Researcher: An arginine on one of the target's strands sits near a glutamate and a largely nonpolar stretch of helix. The target is a nucleotide modification associated domain-containing protein from Pseudomonadota, and the binder is a nanobody, numbered sequentially along its chain.

Target: MKIVFSRKGFDTGSGGGASPVVDGRPVSLPIPERRGRGIPYGALGLGDAVAAASRGRVTADDPCHLDPMFENGRCAFGQAGAAQAHLANRGVGAGDVFLFFGLFETPGTRERHHRIFGALEVEEVVPLGPAPDAAGQPHGFTRRHPHTEGRWPAANALYLGRGTLARTAPDALRLTRPGGPLCHWRVPDWLREAGLSYHAHPDRWSEPGILRSVSRGQEFVCDAGDRPEARDWLAAMLGRIAAAG

Starting nanobody: QVQLQESGGGLVQAGGSLTLSCAVSGLTISNYTVGWFRQAPGKEREFVAAIEGDSRFTYYTDSVKGRFTISRDNAKNTVFLQMNSLKPEDTAVYYCAANTSQFRLLLRYTGGYKYWGQGTQVTVSS

Modeller: That arginine is the target's Arg162. Every structure and binding outcome here is computed, not measured. Substitutions are always in the binder, and each design is compared with the parent, the best design so far.

Researcher: In CDR3, Gln102 grazes target Arg162 and Ala242, while Phe103 rests against target Ala119, Glu121, Gly163, Thr164, Leu238 and Ala242. Are glutamine 102 to lysine and phenylalanine 103 to leucine expected to increase affinity?

Modeller: No; a large decrease is expected, with no reliable pose. Leucine may underfill the ring's space, and lysine may repel Arg162, but the effects can't be separated.

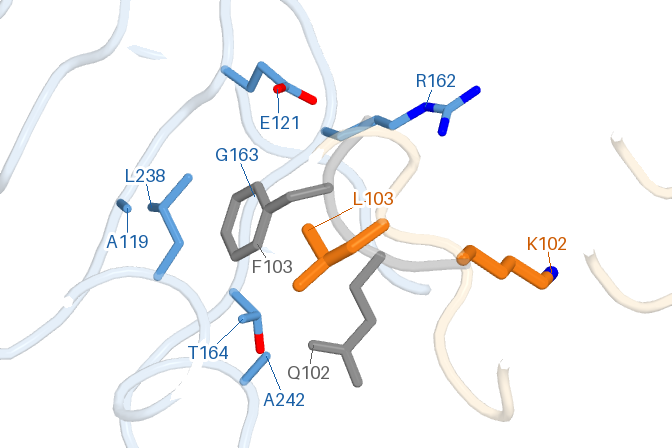
Glutamine 102 to lysine and phenylalanine 103 to leucine, overlaid on the parent's pose near Arg162 and Leu238, with old side chains gray, new ones orange and target residues blue. In every panel, a dashed line is a polar contact in that particular model; a bond that most other predictions lack is treated as absent in the text.

Researcher: Glu52 in CDR2 forms a salt bridge with target Arg162. Estimate whether glutamate 52 to asparagine, with phenylalanine 103 to leucine, improves, impairs or maintains binding.

Modeller: It likely impairs it severely, and the predicted placement is uncertain. Neutral asparagine cannot supply the bridge's charge, though Leu103 could also be responsible.

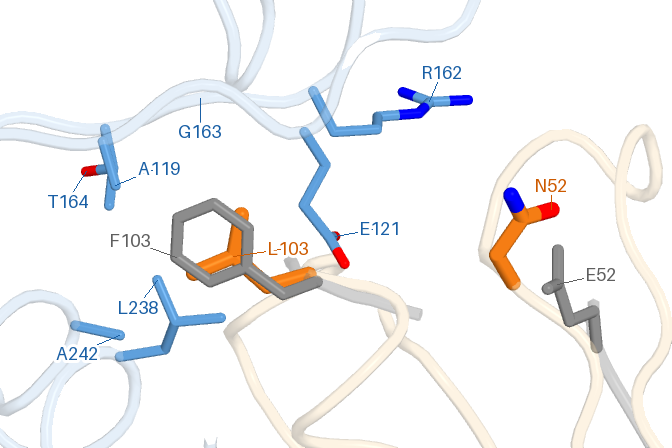
Glutamate 52 to asparagine and phenylalanine 103 to leucine, with target Glu121, Arg162 and Leu238.

Researcher: Arg104 lies against target Arg162 despite their like charges, and its backbone hydrogen-bonds to target Glu121. Leu106 touches target Ala235, Leu238 and Gly239. With arginine 104 to leucine and leucine 106 to isoleucine, is the binder predicted to become less sticky?

Modeller: Yes, much less sticky, with no convincing pose. Removing the like charge isn't enough here. Arginine's long chain may pack usefully, or isoleucine's branch may fit the helix poorly.

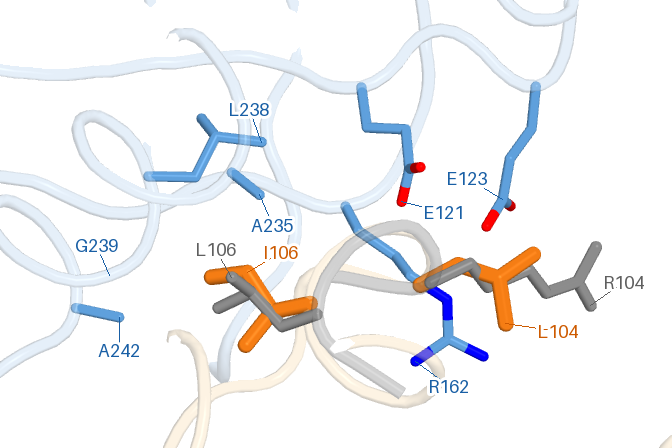
Arginine 104 to leucine and leucine 106 to isoleucine, with target Glu121, Arg162 and Leu238.

Researcher: Leu105 also hydrogen-bonds to target Glu121 through its backbone, and contacts target Leu234, Ala235 and Leu238. Describe the change in predicted affinity from leucine 105 to isoleucine with phenylalanine 103 to tyrosine.

Modeller: Predicted affinity falls sharply, and no pose is dependable. Branching beside the backbone might disturb that hydrogen bond, and tyrosine's hydroxyl needs extra room.

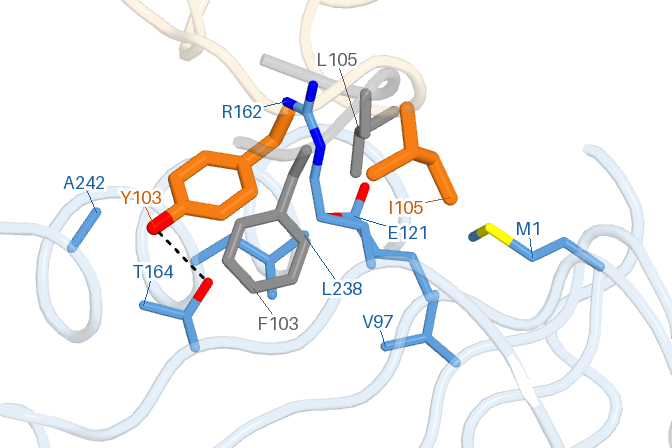
Phenylalanine 103 to tyrosine and leucine 105 to isoleucine, with target Glu121, Thr164 and Leu238.

Researcher: Tyr109 hydrogen-bonds to target Asp232 and leans on it and Ala235. Is tyrosine 109 to methionine, with arginine 104 to leucine, expected to increase affinity?

Modeller: No; a large decrease is expected, and the binder finds no clear position. Methionine lacks the ring and hydroxyl, although Leu104, shared with an earlier weak design, is also a suspect.

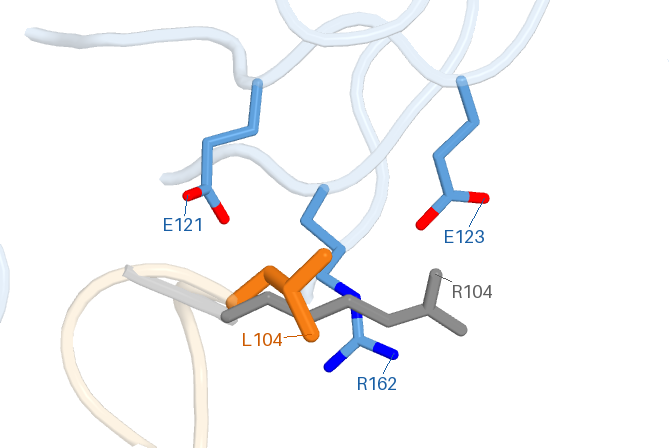
Arginine 104 to leucine, with target Glu121, Glu123 and Arg162.

Researcher: Thr28 and Thr33 in CDR1 have no lasting target contact, and Gln102 has only its glancing ones. Estimate how threonine 28 to serine, threonine 33 to serine and glutamine 102 to proline affect binding.

Modeller: They likely improve it, and this becomes the parent. Pro102 settles against target Gly73 and Thr164, with a backbone hydrogen bond to Arg162, while the serines stay out of contact. Proline may stiffen the loop in a suitable shape, but its contribution isn't isolated.

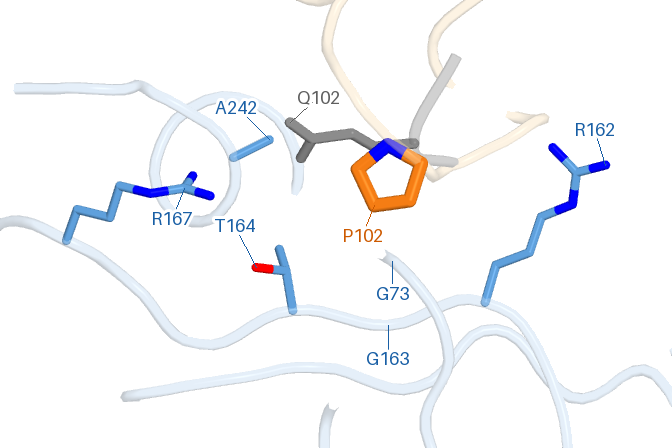
Glutamine 102 to proline, with target Gly73, Arg162 and Thr164.

Researcher: Asn31 and Val34 in CDR1 make no steady contact either. With asparagine 31 to threonine and valine 34 to methionine, is the binder predicted to become less sticky?

Modeller: No, stickier, so both substitutions carry forward. Neither new residue engages the target, but binder Asp54 gains a salt bridge with target Arg162. The effect may be indirect, through loop positioning.

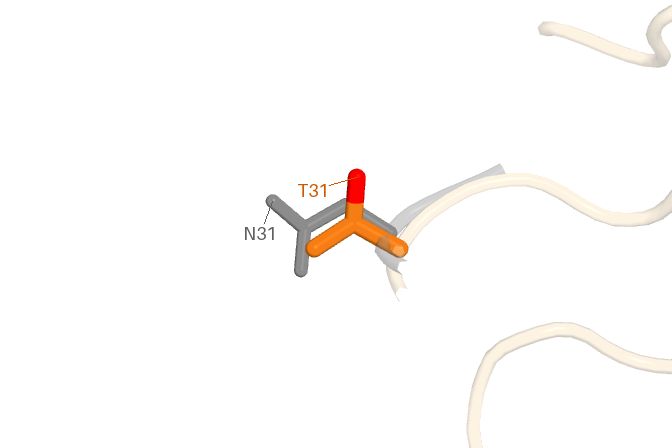
Asparagine 31 to threonine, with no target residue close enough to draw.

Researcher: Phe103 now also reaches target Arg162 and Ile241, and Leu106 touches Ala235 and Leu238. Describe the change in predicted affinity from phenylalanine 103 to tyrosine with leucine 106 to valine.

Modeller: Predicted affinity falls steeply, leaving no trustworthy pose. Valine may be too short to cover the helix, while tyrosine brings a polar group into a closely packed spot.

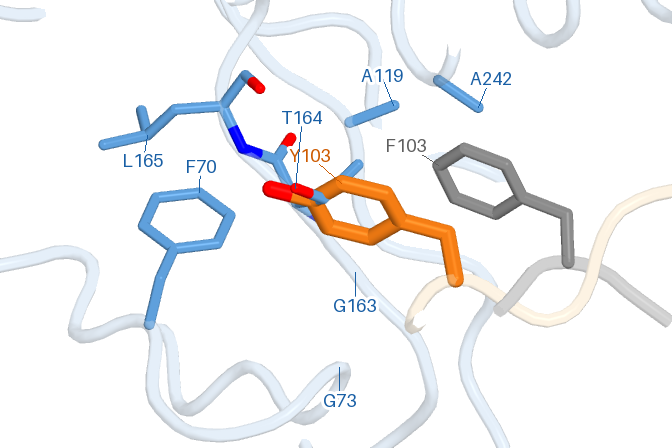
Phenylalanine 103 to tyrosine, overlaid on the parent's pose near target Ala119, Gly163 and Thr164.

Researcher: Arg108 and Gly111 in CDR3 have no consistent target contact. Are arginine 108 to phenylalanine and glycine 111 to valine expected to increase affinity?

Modeller: Yes, an increase is expected, making this the parent. Val111 meets target Gly239, whose lack of a side chain leaves room for a nonpolar neighbour. Phe108 stays off the target, and both the Asp54 bridge and Pro102's hydrogen bond disappear. Better helix coverage may outweigh those losses, though either substitution could matter.

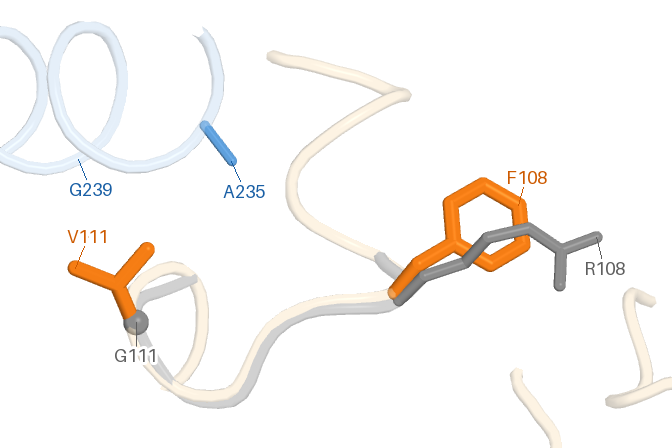
Arginine 108 to phenylalanine and glycine 111 to valine, with target Ala235 and Gly239.

Researcher: Pro102 sits against target Gly73 and Thr164, and Phe103 spans strands and helix. Estimate how proline 102 to phenylalanine with phenylalanine 103 to leucine affects binding.

Modeller: It likely impairs it. Phe102 merely brushes target Arg162, and Leu103 keeps only Glu121, Arg162 and Leu238. Binder Leu106 picks up target Gly239 and Tyr109 picks up Arg231, apparently without compensating. A ring one position earlier seems unable to do the same job.

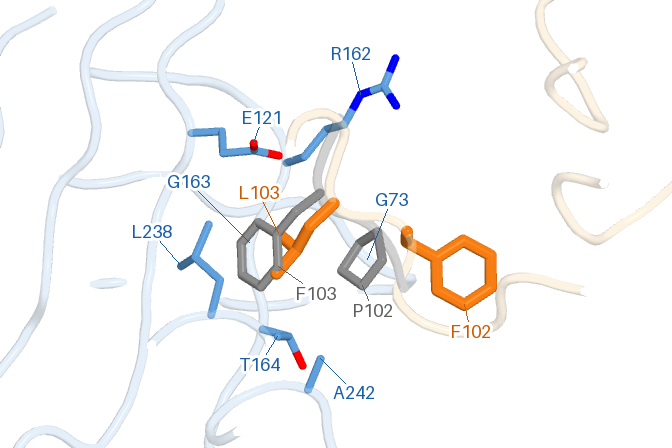
Proline 102 to phenylalanine and phenylalanine 103 to leucine, with target Gly73, Arg162 and Leu238.

Researcher: The parent retains Phe103's broad packing and Tyr109's bond to target Asp232. With phenylalanine 103 to glutamine and tyrosine 109 to valine, is the binder predicted to become less sticky?

Modeller: Yes, far less sticky, with no settled pose. Glutamine is probably too polar and flexible to replace the ring, and valine offers Asp232 no side-chain hydrogen bond.

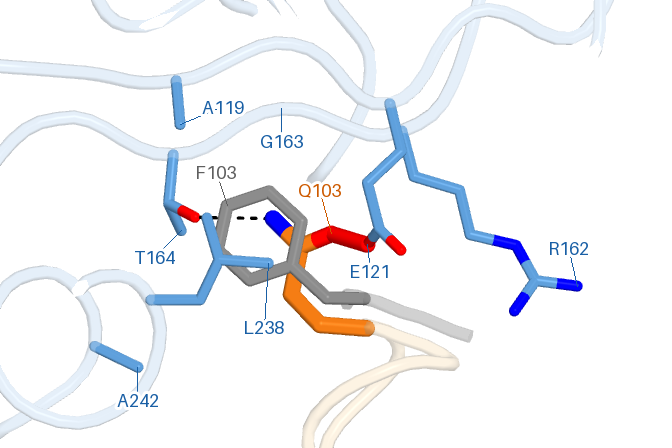
Phenylalanine 103 to glutamine, with target Ala119, Thr164 and Leu238.

Researcher: Phe103 and Leu106 both contact target Leu238. Describe the change in predicted affinity from phenylalanine 103 to tyrosine with leucine 106 to isoleucine.

Modeller: Predicted affinity falls. Tyr103 hydrogen-bonds to the backbone of target Ala119 and Thr164 and keeps its packing except against Ile241. Ile106 retains Ala235 and Leu238, and Pro102 regains its bond to Arg162. The contacts don't readily explain the decline; burying the hydroxyl may cost more than its bonds repay.

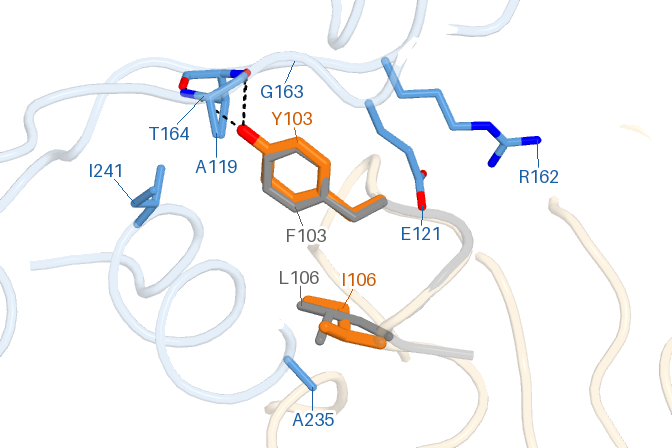
Phenylalanine 103 to tyrosine and leucine 106 to isoleucine, with target Ala119, Thr164, Ala235 and Ile241.

Researcher: Ser101 just reaches target Ala242, Pro102 touches Gly73 and Thr164, and Tyr109 holds Asp232. Are serine 101 to arginine, proline 102 to serine and tyrosine 109 to serine expected to increase affinity?

Modeller: No; a decrease is expected. Arg101 puts positive charge near target Arg162. Ser102 bonds to that arginine through its backbone but loses proline's packing, and Ser109 only skims Ala235. Along the helix, binder Leu105 loses Ala235, Leu106 gains Gly239, and Val111 shifts from Gly239 to Ala235. Repulsion and lost packing could both contribute.

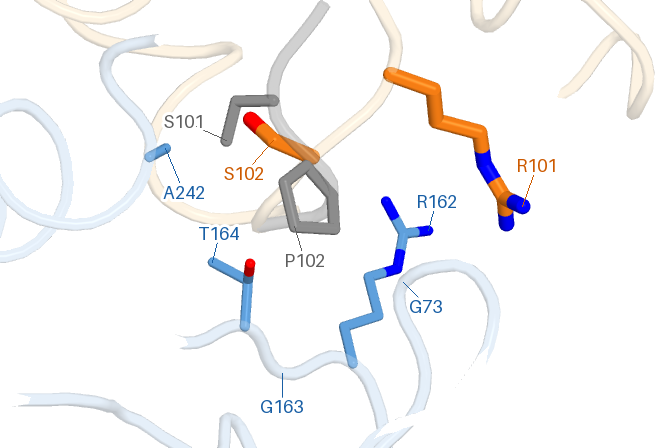
Serine 101 to arginine and proline 102 to serine, with target Gly73, Arg162 and Thr164.

Researcher: Leu105 lies along target Arg231, Leu234, Ala235 and Leu238, with Phe103 and Tyr109 in their usual places. Estimate how phenylalanine 103 to tyrosine, leucine 105 to asparagine and tyrosine 109 to arginine affect binding.

Modeller: They likely impair it greatly, and no credible pose emerges. Asparagine probably suits that nonpolar patch poorly. Arginine could in principle pair with Asp232, but nothing here shows that it does.

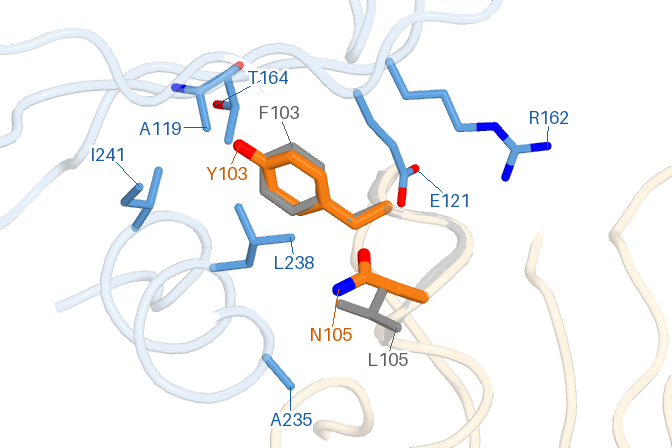
Phenylalanine 103 to tyrosine and leucine 105 to asparagine, overlaid on the parent's pose near target Glu121, Ala235 and Leu238.

Researcher: Which design is best overall?

Modeller: The standing parent, with Ser28, Thr31, Ser33, Met34, Pro102, Phe108 and Val111. It is predicted to bind far better than the start, with a confidently modelled interface.

Its sequence: QVQLQESGGGLVQAGGSLTLSCAVSGLSISTYSMGWFRQAPGKEREFVAAIEGDSRFTYYTDSVKGRFTISRDNAKNTVFLQMNSLKPEDTAVYYCAANTSPFRLLLFYTVGYKYWGQGTQVTVSS

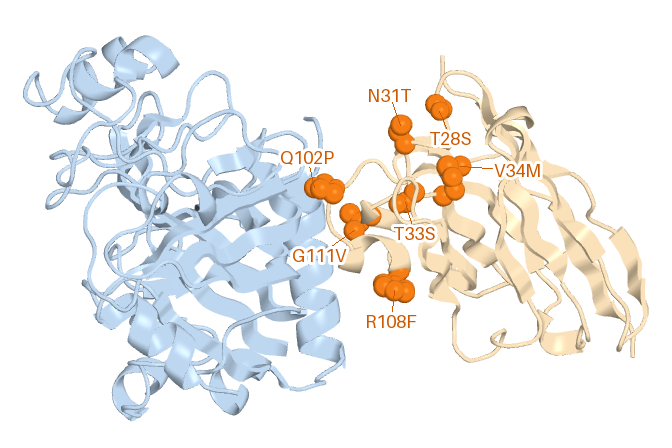
The final complex, with the target pale blue, the binder pale orange and side chains that differ from the start as orange spheres.

Researcher: What does this target want from a binder?

Modeller: The predictions favor phenylalanine at binder position 103, between the strands and helix, and leucines at 105 and 106 against target Ala235 and Leu238. They favor keeping Glu52 paired with target Arg162, Tyr109 bonded to Asp232, and the backbones of Arg104 and Leu105 bonded to Glu121. At the edges, compact nonpolar residues fit: Pro102 against Gly73 and Val111 against Gly239.

They disfavor smaller or more polar replacements for the core residues, swapping the leucines for isoleucine or valine, replacing Arg104 with leucine, and adding positive charge near Arg162. Substitutions always come in combination, so these preferences are inferences. Every predicted gain comes from changing residues with little or no target contact while leaving the core intact.